# Mutating a minibinder against a Thermoprotei 4Fe-4S dicluster protein

A phenylalanine on a target loop lay at the centre of this binding site, between two of the binder's helices. The target was a 4Fe-4S dicluster domain-containing protein from Thermoprotei, and the binder had 93 residues. All structures and outcomes were computed by structure prediction, and none was confirmed by experiment.

Target sequence: MSGEITNVISKDNGRFRVNIIIDRCKECGLCVYVCPRRVLRISNRINKLGYRTVEPAHIERCIGCRSCEYVCPDFAIFIEVVKK

Starting binder sequence: GPSAYYNSHRNIMKRAMRGLPPIFKTVKNMGFSKEFLLYIYNHRVDHLIYYELDDEAKRVLRVLREVYSDEPDIVDEVVEHYEYYLKEVEKLR

Computed backbone of the complex, before any changes:
């Protein structure tokens, strides 16, 4: 991930990192619905556009499938592999 | 700077293209309204065009046509709409 993208929430479980570009999220909920492990939820954090952003509420469940990354119409969420 | 942000975001968008047929099939099977589907797919294509990722936008349209071949409203209102738009913009360049 480039250091030029700012205002990013990140959590990792030692194997996979979920990154949310806060001000790109428009609260559509698609990533929550497609996640097979229920990692994500809509939070109470309001971004600059006035939307409640998604957050990785249960990061320990993430298996790195990238479904959330592929589905997001705003390209606001992406997965990284954590390297040792 | 802004150009570095632009390039970093373009890279994220290109990565997101790797899983399109399976993920669009999944979305189709979740039973969302036509209005919601039109919103998310139009918005995705607009985003790609805005970031000058026209080839990626065309790929989204091809995948949508395949996945939604039995949904003429989605094909007409998203795929045909943007294919026409992209053809017309290309002529004006």
């Amino acid at each position: 991930m480039s250091g030029e993208i700012t205002n990013v929430i990140s959590k990792d479980n030692g194997r996979f990192r979920v990154n949310i570009i806060i001000d790109r999220c428009k609260e559509c909920g698609l990533c929550v619905y497609v996640c097979p492990r229920r990692v994500l939820r809509i939070s109470n954090r309001i971004n600059k556009l006035g939307y409640r952003t998604v957050e990785p509420a249960h990061i320990e469940r993430c298996i790195g499938c990238r479904s959330c990354e592929y589905v997001c119409p705003d390209f606001a969420i992406f997965i990284e592999v954590v390297k040792k | 700077g802004p150009s570095a942000y632009y390039n970093s975001h373009r890279n994220i968008m290109k990565r997101a293209m790797r899983g399109l047929p399976p993920i669009f099939k999944t979305v189709k099977n979740m039973g969302f309204s036509k209005e919601f589907l039109l919103y998310i797919y139009n918005h995705r294509v607009d985003h790609l065009i805005y970031y000058e990722l026209d080839d990626e936008a065309k790929r989204v349209l091809r995948v949508l046509r395949e996945v939604y071949s039995d949904e003429p409203d989605i094909v007409d209102e998203v795929v045909e709409h943007y294919e026409y738009y992209l053809k017309e913009v290309e002529k004006l360049r």

That central residue, target Phe75, initially touched His9, Met13 and Ala16 in the binder's first helix and Arg44, His47 and Leu48 in its third. The second helix rested against target Val34, Tyr70 and Val71. Each round mutated the best design so far, called the parent, and was judged against it.

## Round 1: R15K/H47R

The R15K/H47R variant showed much poorer predicted binding. Binder Arg15 had formed a salt bridge with target Glu69 and a hydrogen bond to the Ile79 backbone. Lysine kept neither, yet remained near the like charge of target Arg66. Arginine at binder position 47 still touched target Phe75 but lost the histidine's hydrogen bond to Arg24 and contact with Asp74. Either mutation could have been responsible, and both were discarded.

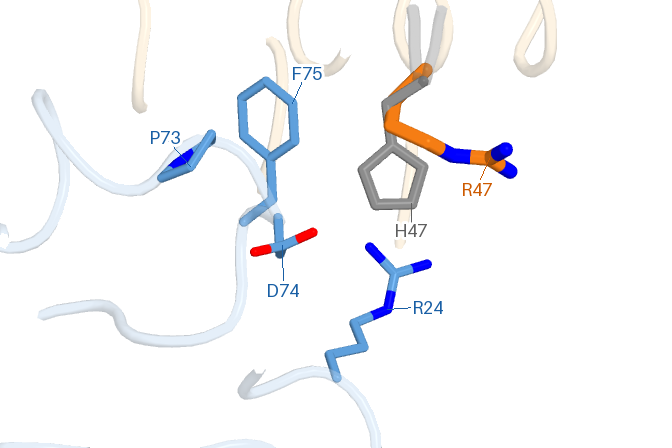
H47R beside target Arg24, Pro73, Asp74 and Phe75, with the old side chain gray, the new one orange and target residues blue. Only one of the repeated predictions is pictured each time, with dashes for its possible hydrogen bonds; the text follows the consensus of the predictions, so the two can differ.

## Round 2: P2N

Scoring P2N suggested poorer binding to the target. Neither residue made a steady contact from the binder's N-terminal loop, although binder His9 exchanged target Phe75 for Ile5 as a packing partner. Proline restricts the backbone, so its removal may have loosened the loop. The starting design remained the parent.

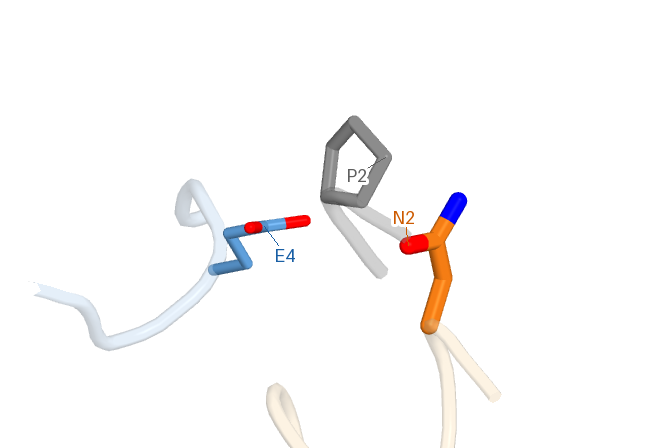
P2N near target Glu4, with the old binder overlaid on the new pose.

## Round 3: N7Y

N7Y was modelled as probably a better binder and became the parent. Neither asparagine nor tyrosine held a steady target contact at this loop position. Binder His9 moved from target Phe75 to Ile5, as in round 2, and binder Arg18 left target Tyr70. These contacts did not explain the gain.

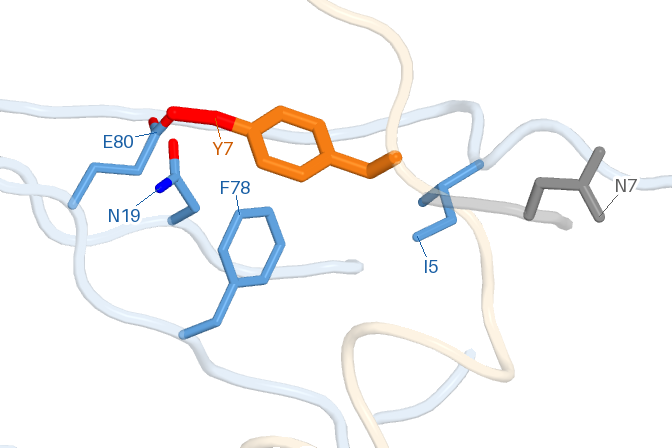
N7Y near target Ile5, Asn19, Phe78 and Glu80, with the old binder overlaid on the new pose.

## Round 4: P2N

On the Tyr7 parent, the P2N variant showed far poorer predicted binding and was dropped. Position 2 again had no steady partner. Binder His9 and Ile12 both lost target Ile5, and binder His47 lost the hydrogen bond it made to target Asp74 in this parent, while packing was gained at target Val34 and Pro73. The repeated decline suggested an indirect, structural role for the proline.

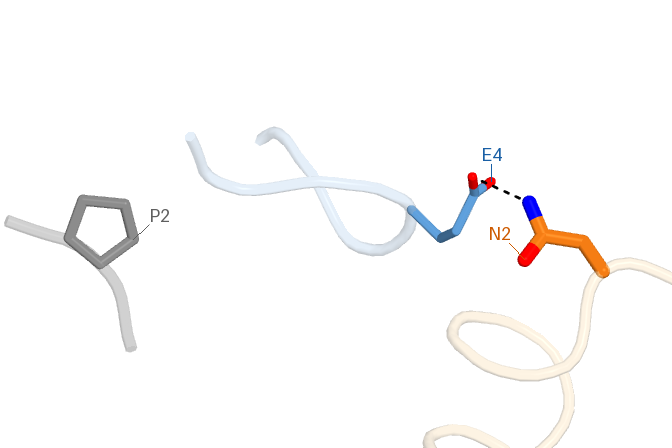
P2N and target Glu4, with the earlier binder superposed on the new pose.

## Round 5: Y7R/R15K

Scoring Y7R/R15K suggested much poorer binding, and the parent was retained. The variant could not be placed reliably on the target, so its contacts were unknown. Lysine has fewer hydrogen-bond donors than arginine and may have been unable to bridge target Glu69 and Ile79, but the loss of binder Tyr7 could also have contributed.

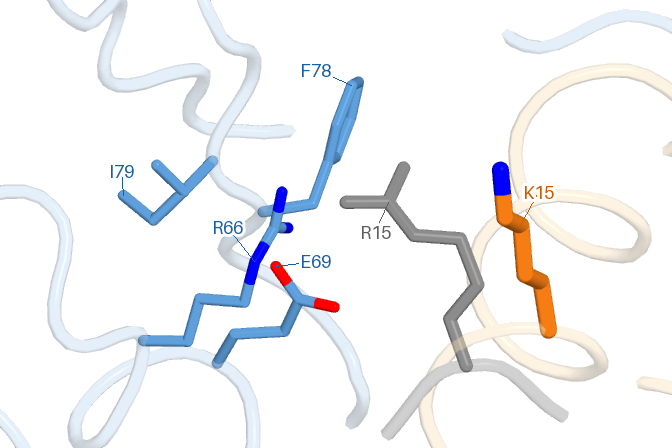
R15K near target Arg66, Glu69, Phe78 and Ile79, with the variant overlaid on the parent's pose.

## Round 6: I23R

I23R was predicted to be a far worse binder and was set aside. Ile23, in the binder's second helix, had packed against target Ser67, Tyr70 and Val71. With arginine there, no dependable binding arrangement emerged. A long, charged side chain was probably ill suited to this largely nonpolar patch.

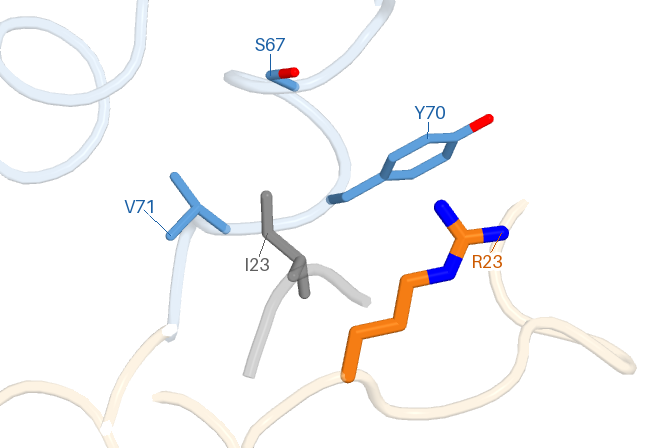
I23R near target Ser67, Tyr70 and Val71, with the variant overlaid on the parent's pose.

## Round 7: R15M/A16L

The R15M/A16L variant showed much poorer computed binding and was not kept. Methionine lost the salt bridge to target Glu69 and the hydrogen bond to Ile79, and only grazed Phe78. Leucine kept the alanine's contacts with target Glu69 and Phe75 and added Phe78. The binder shifted, pulling its Ile23 off target Ser67 and Val71 and its Met30 off target Tyr33. Lost polar anchoring, added bulk or both may have displaced it.

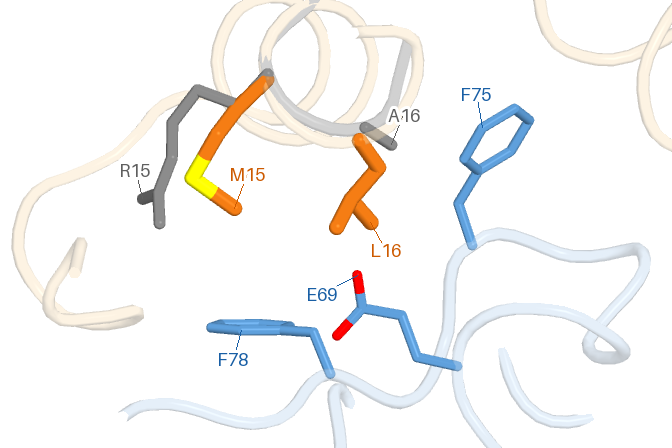
R15M/A16L near target Glu69, Phe75 and Phe78, with the old binder overlaid on the new pose.

## Round 8: R44Q

Scoring R44Q suggested far poorer binding, leaving the parent in place. From the binder's third helix, Arg44 had hydrogen-bonded to the backbones of target Tyr70 and Pro73 and lain against Phe75. Glutamine packed against Pro73 and Phe75 but made neither bond. Arginine's reach and positive charge probably suited the backbone carbonyls exposed where the target helix ends.

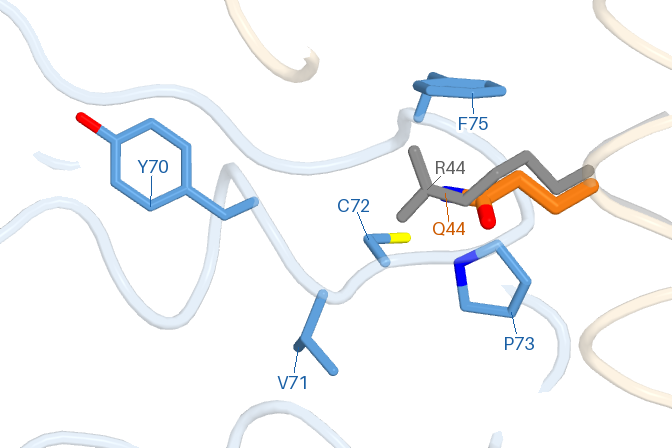
R44Q beside target Tyr70, Val71, Cys72, Pro73 and Phe75.

## Round 9: V27L/L48V

V27L/L48V was modelled as probably a much worse binder and went no further. Binder Val27 had only brushed target Val71, whereas binder Leu48 had rested on target Phe75. The variant's position on the target was too uncertain for contacts to be assigned. Crowding at position 27 or a gap beside Phe75 was plausible, but the two could not be separated.

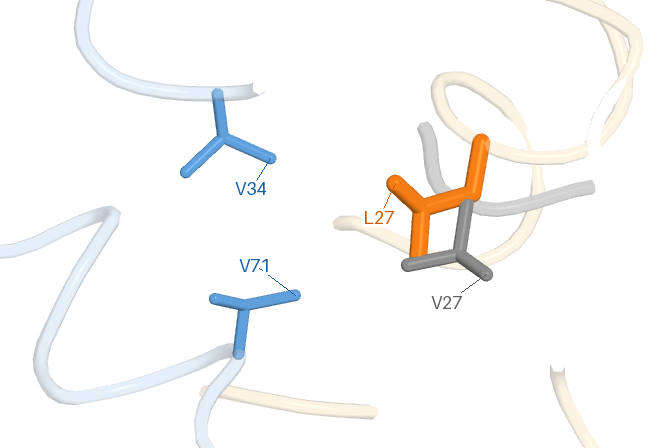
V27L near target Val34 and Val71, with the variant overlaid on the parent's pose.

## Round 10: Y7H

The Y7H variant showed poorer predicted binding, so tyrosine stayed. Histidine likewise had no steady target contact. Binder His47 lost its hydrogen bond to target Asp74, while packing appeared at target Val34, Tyr70 and Pro73. These distant changes gave no clear explanation, although tyrosine had now outperformed two smaller polar residues.

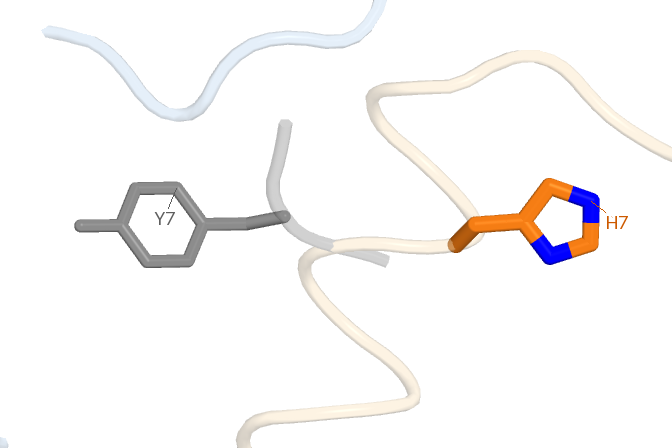
Y7H with the old binder overlaid on the new pose and no target residue close enough to be drawn.

## Round 11: H9E

Scoring H9E suggested poorer binding to the target, and histidine was retained. Binder His9 had packed against target Ile5 and Arg24 and hydrogen-bonded to the latter. Glutamate formed a salt bridge with Arg24 but gave up Ile5, and binder Ala16 lost target Glu69. The charge pair, together with new packing at target Pro73 and Phe75, apparently did not repay those losses.

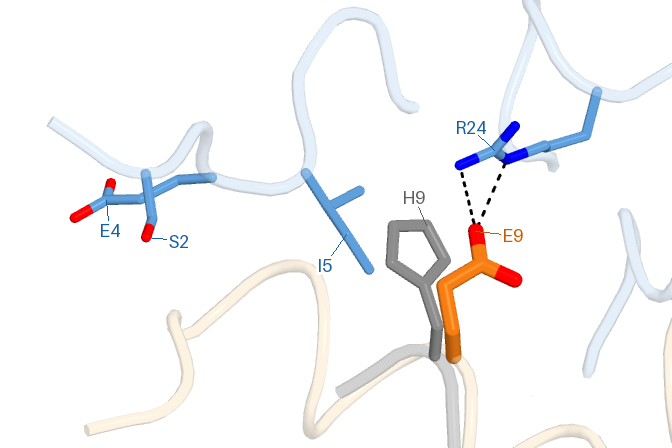
H9E beside target Ser2, Glu4, Ile5 and Arg24.

## Round 12: H9T/R44Q

H9T/R44Q was predicted to be a far worse binder and was discarded. Threonine preserved the hydrogen bond to target Arg24 but, like glutamate, missed Ile5. Binder Tyr51 also lost its bond to Arg24. This time Gln44 did bond to the target Tyr70 backbone, though not to Pro73. The Tyr70 bond was therefore not enough to rescue this pair, whose glutamine mutation had already been costly alone.

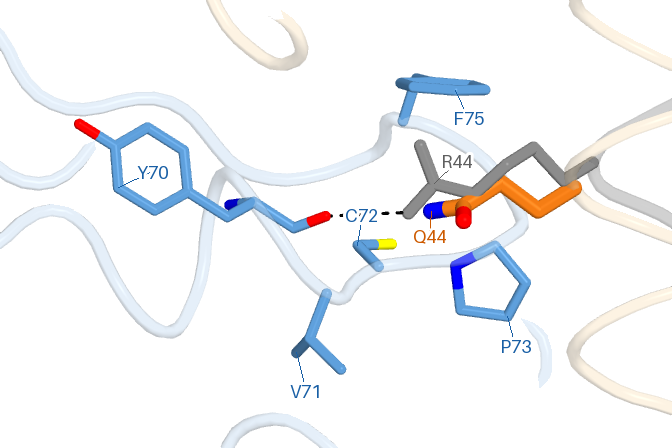
R44Q in the double mutant, beside target Tyr70, Val71, Cys72, Pro73 and Phe75.

## Round 13: A16K/F32L

The A16K/F32L variant showed much poorer modelled binding and yielded no trustworthy complex, so the parent stood. Binder Ala16 had sat against target Glu69 and Phe75, and Phe32, in a binder loop, against target Leu30 and Tyr33. Lysine may have been too large despite the nearby acid, or leucine may have covered the hydrophobic patch less well.

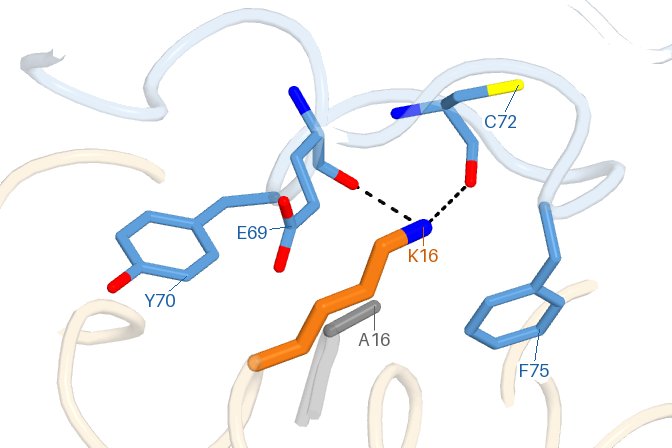
A16K near target Glu69, Tyr70, Cys72 and Phe75.

## Round 14: S8T/R15T

Scoring S8T/R15T suggested far poorer binding, and neither mutation was kept. Thr8, like the serine before it, merely skimmed the target's N-terminal loop. Thr15 made only glancing contact with target Arg66, Glu69 and Tyr70, losing the salt bridge and the hydrogen bond to Ile79. Position 15 was the likelier cause, although it was not tested alone.

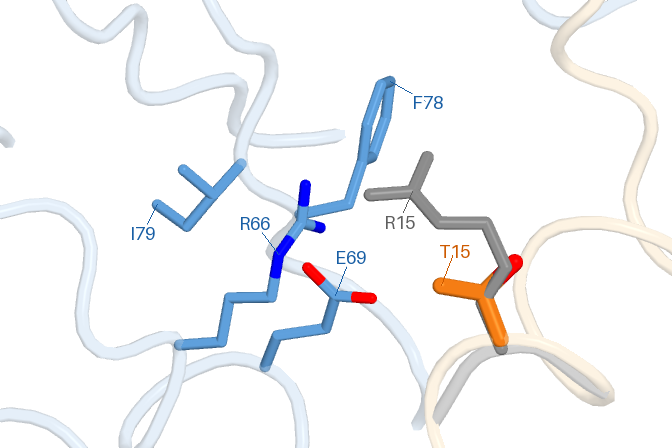
R15T near target Arg66, Glu69, Phe78 and Ile79.

## Round 15: L48F

L48F was modelled as probably a much worse binder and was dropped. Phenylalanine touched target Phe75, as leucine had, but binder Ala16 lost target Glu69. That modest change did not fully account for the decline. The larger, rigid ring may have fitted poorly among the binder side chains surrounding Phe75.

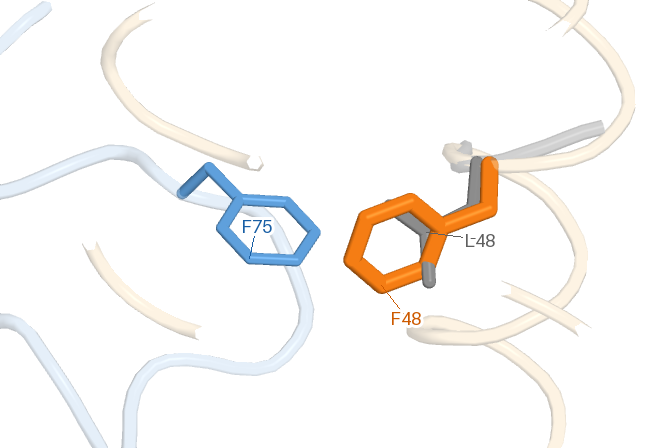
L48F beside target Phe75.

## Round 16: Y5R/R44L

The Y5R/R44L variant showed far poorer predicted binding and was not carried forward. Binder Tyr5 had no steady contact in the parent. Arginine there formed a salt bridge with target Glu80 but also approached the positive Arg17. Leu44 packed against target Pro73 and Phe75 without either backbone hydrogen bond, while binder His47 gained one to Pro73. The result was consistent with a need for Arg44, without isolating it.

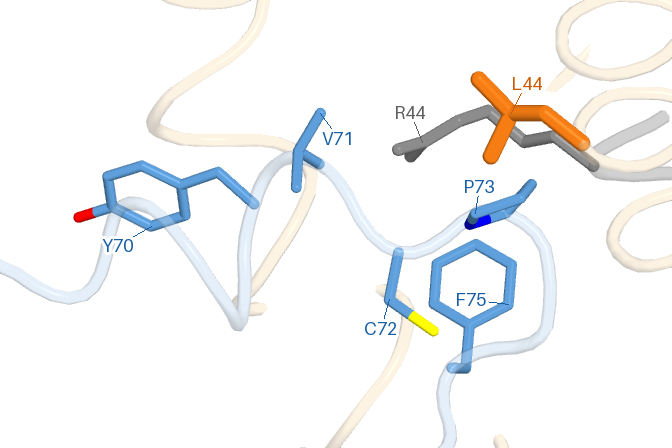
R44L beside target Tyr70, Val71, Cys72, Pro73 and Phe75.

## Round 17: A4P/H47N

Scoring A4P/H47N suggested better binding, and this variant became the parent. Position 4 had no steady target contact before or after, although proline may have stiffened the loop. Asn47 stayed against target Phe75 and replaced the histidine's hydrogen bond to Asp74 with one to the Pro73 backbone. Binder His43 and Arg44 gained packing on Pro73. The gain came despite the loss of the bond between binder His9 and target Arg24 and of packing at target Leu30 and Glu69. A closer fit around Pro73 may have helped, but neither mutation could be credited alone.

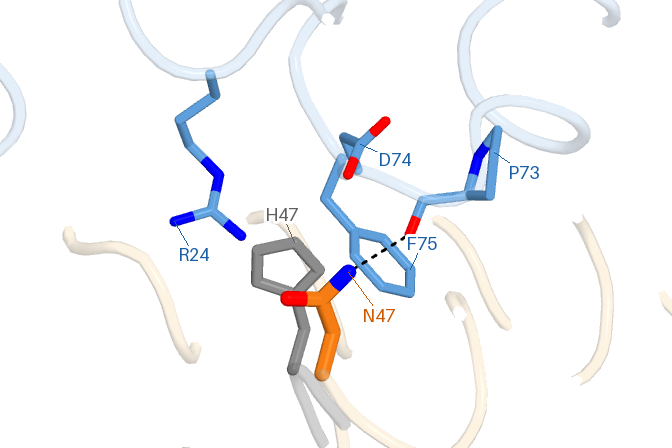
H47N beside target Arg24, Pro73, Asp74 and Phe75.

## The resulting design and the target's preferences

The best design carried A4P/N7Y/H47N and was predicted to bind better than the starting sequence, with a confidently modelled interface.

Final binder sequence: GPSPYYYSHRNIMKRAMRGLPPIFKTVKNMGFSKEFLLYIYNHRVDNLIYYELDDEAKRVLRVLREVYSDEPDIVDEVVEHYEYYLKEVEKLR

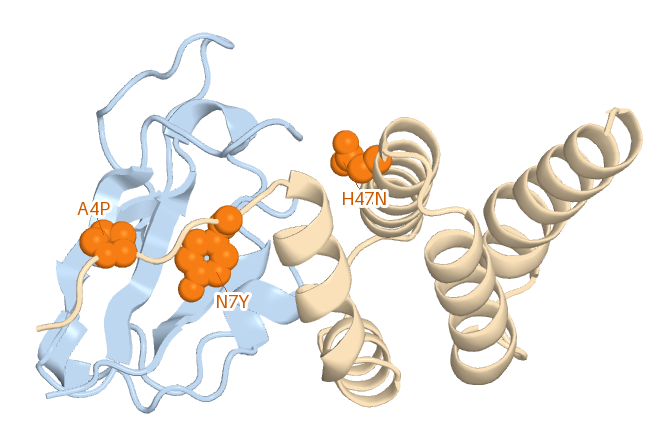
The final complex, with the target pale blue, the binder pale orange and side chains that differ from the start shown as orange spheres.

In this final model, binder Tyr7 packed against target Ile5, Phe78 and Glu80, hydrogen-bonded to Glu80 and paired its backbone with that of Ile5. These contacts offered a possible, belated explanation for round 3.

The predictions favored a close-fitting, mostly nonpolar enclosure for target Phe75, supplied by binder Ile12, Met13, Ala16 and Leu48. They also favored two binder arginines: Arg44, reaching the target Tyr70 backbone, and Arg15, linking target Glu69 and Ile79, although Arg15 was only ever replaced alongside another mutation. Binder position 23 suited a hydrophobic side chain against target Tyr70 and Val71, with Met30, Phe32 and Ile40 covering the adjoining patch at target Leu30, Tyr33 and Val34. A compact polar residue at binder position 47 fitted the target Pro73 backbone. Near the binder's N-terminus, Pro2, Tyr7 and His9 were preferred.

The predictions argued against charge at binder position 23, an aromatic ring at 48, shorter neutral residues at 44 and, less certainly, added bulk at 16. They also cautioned against trading established packing for a new salt bridge at the edge of the site.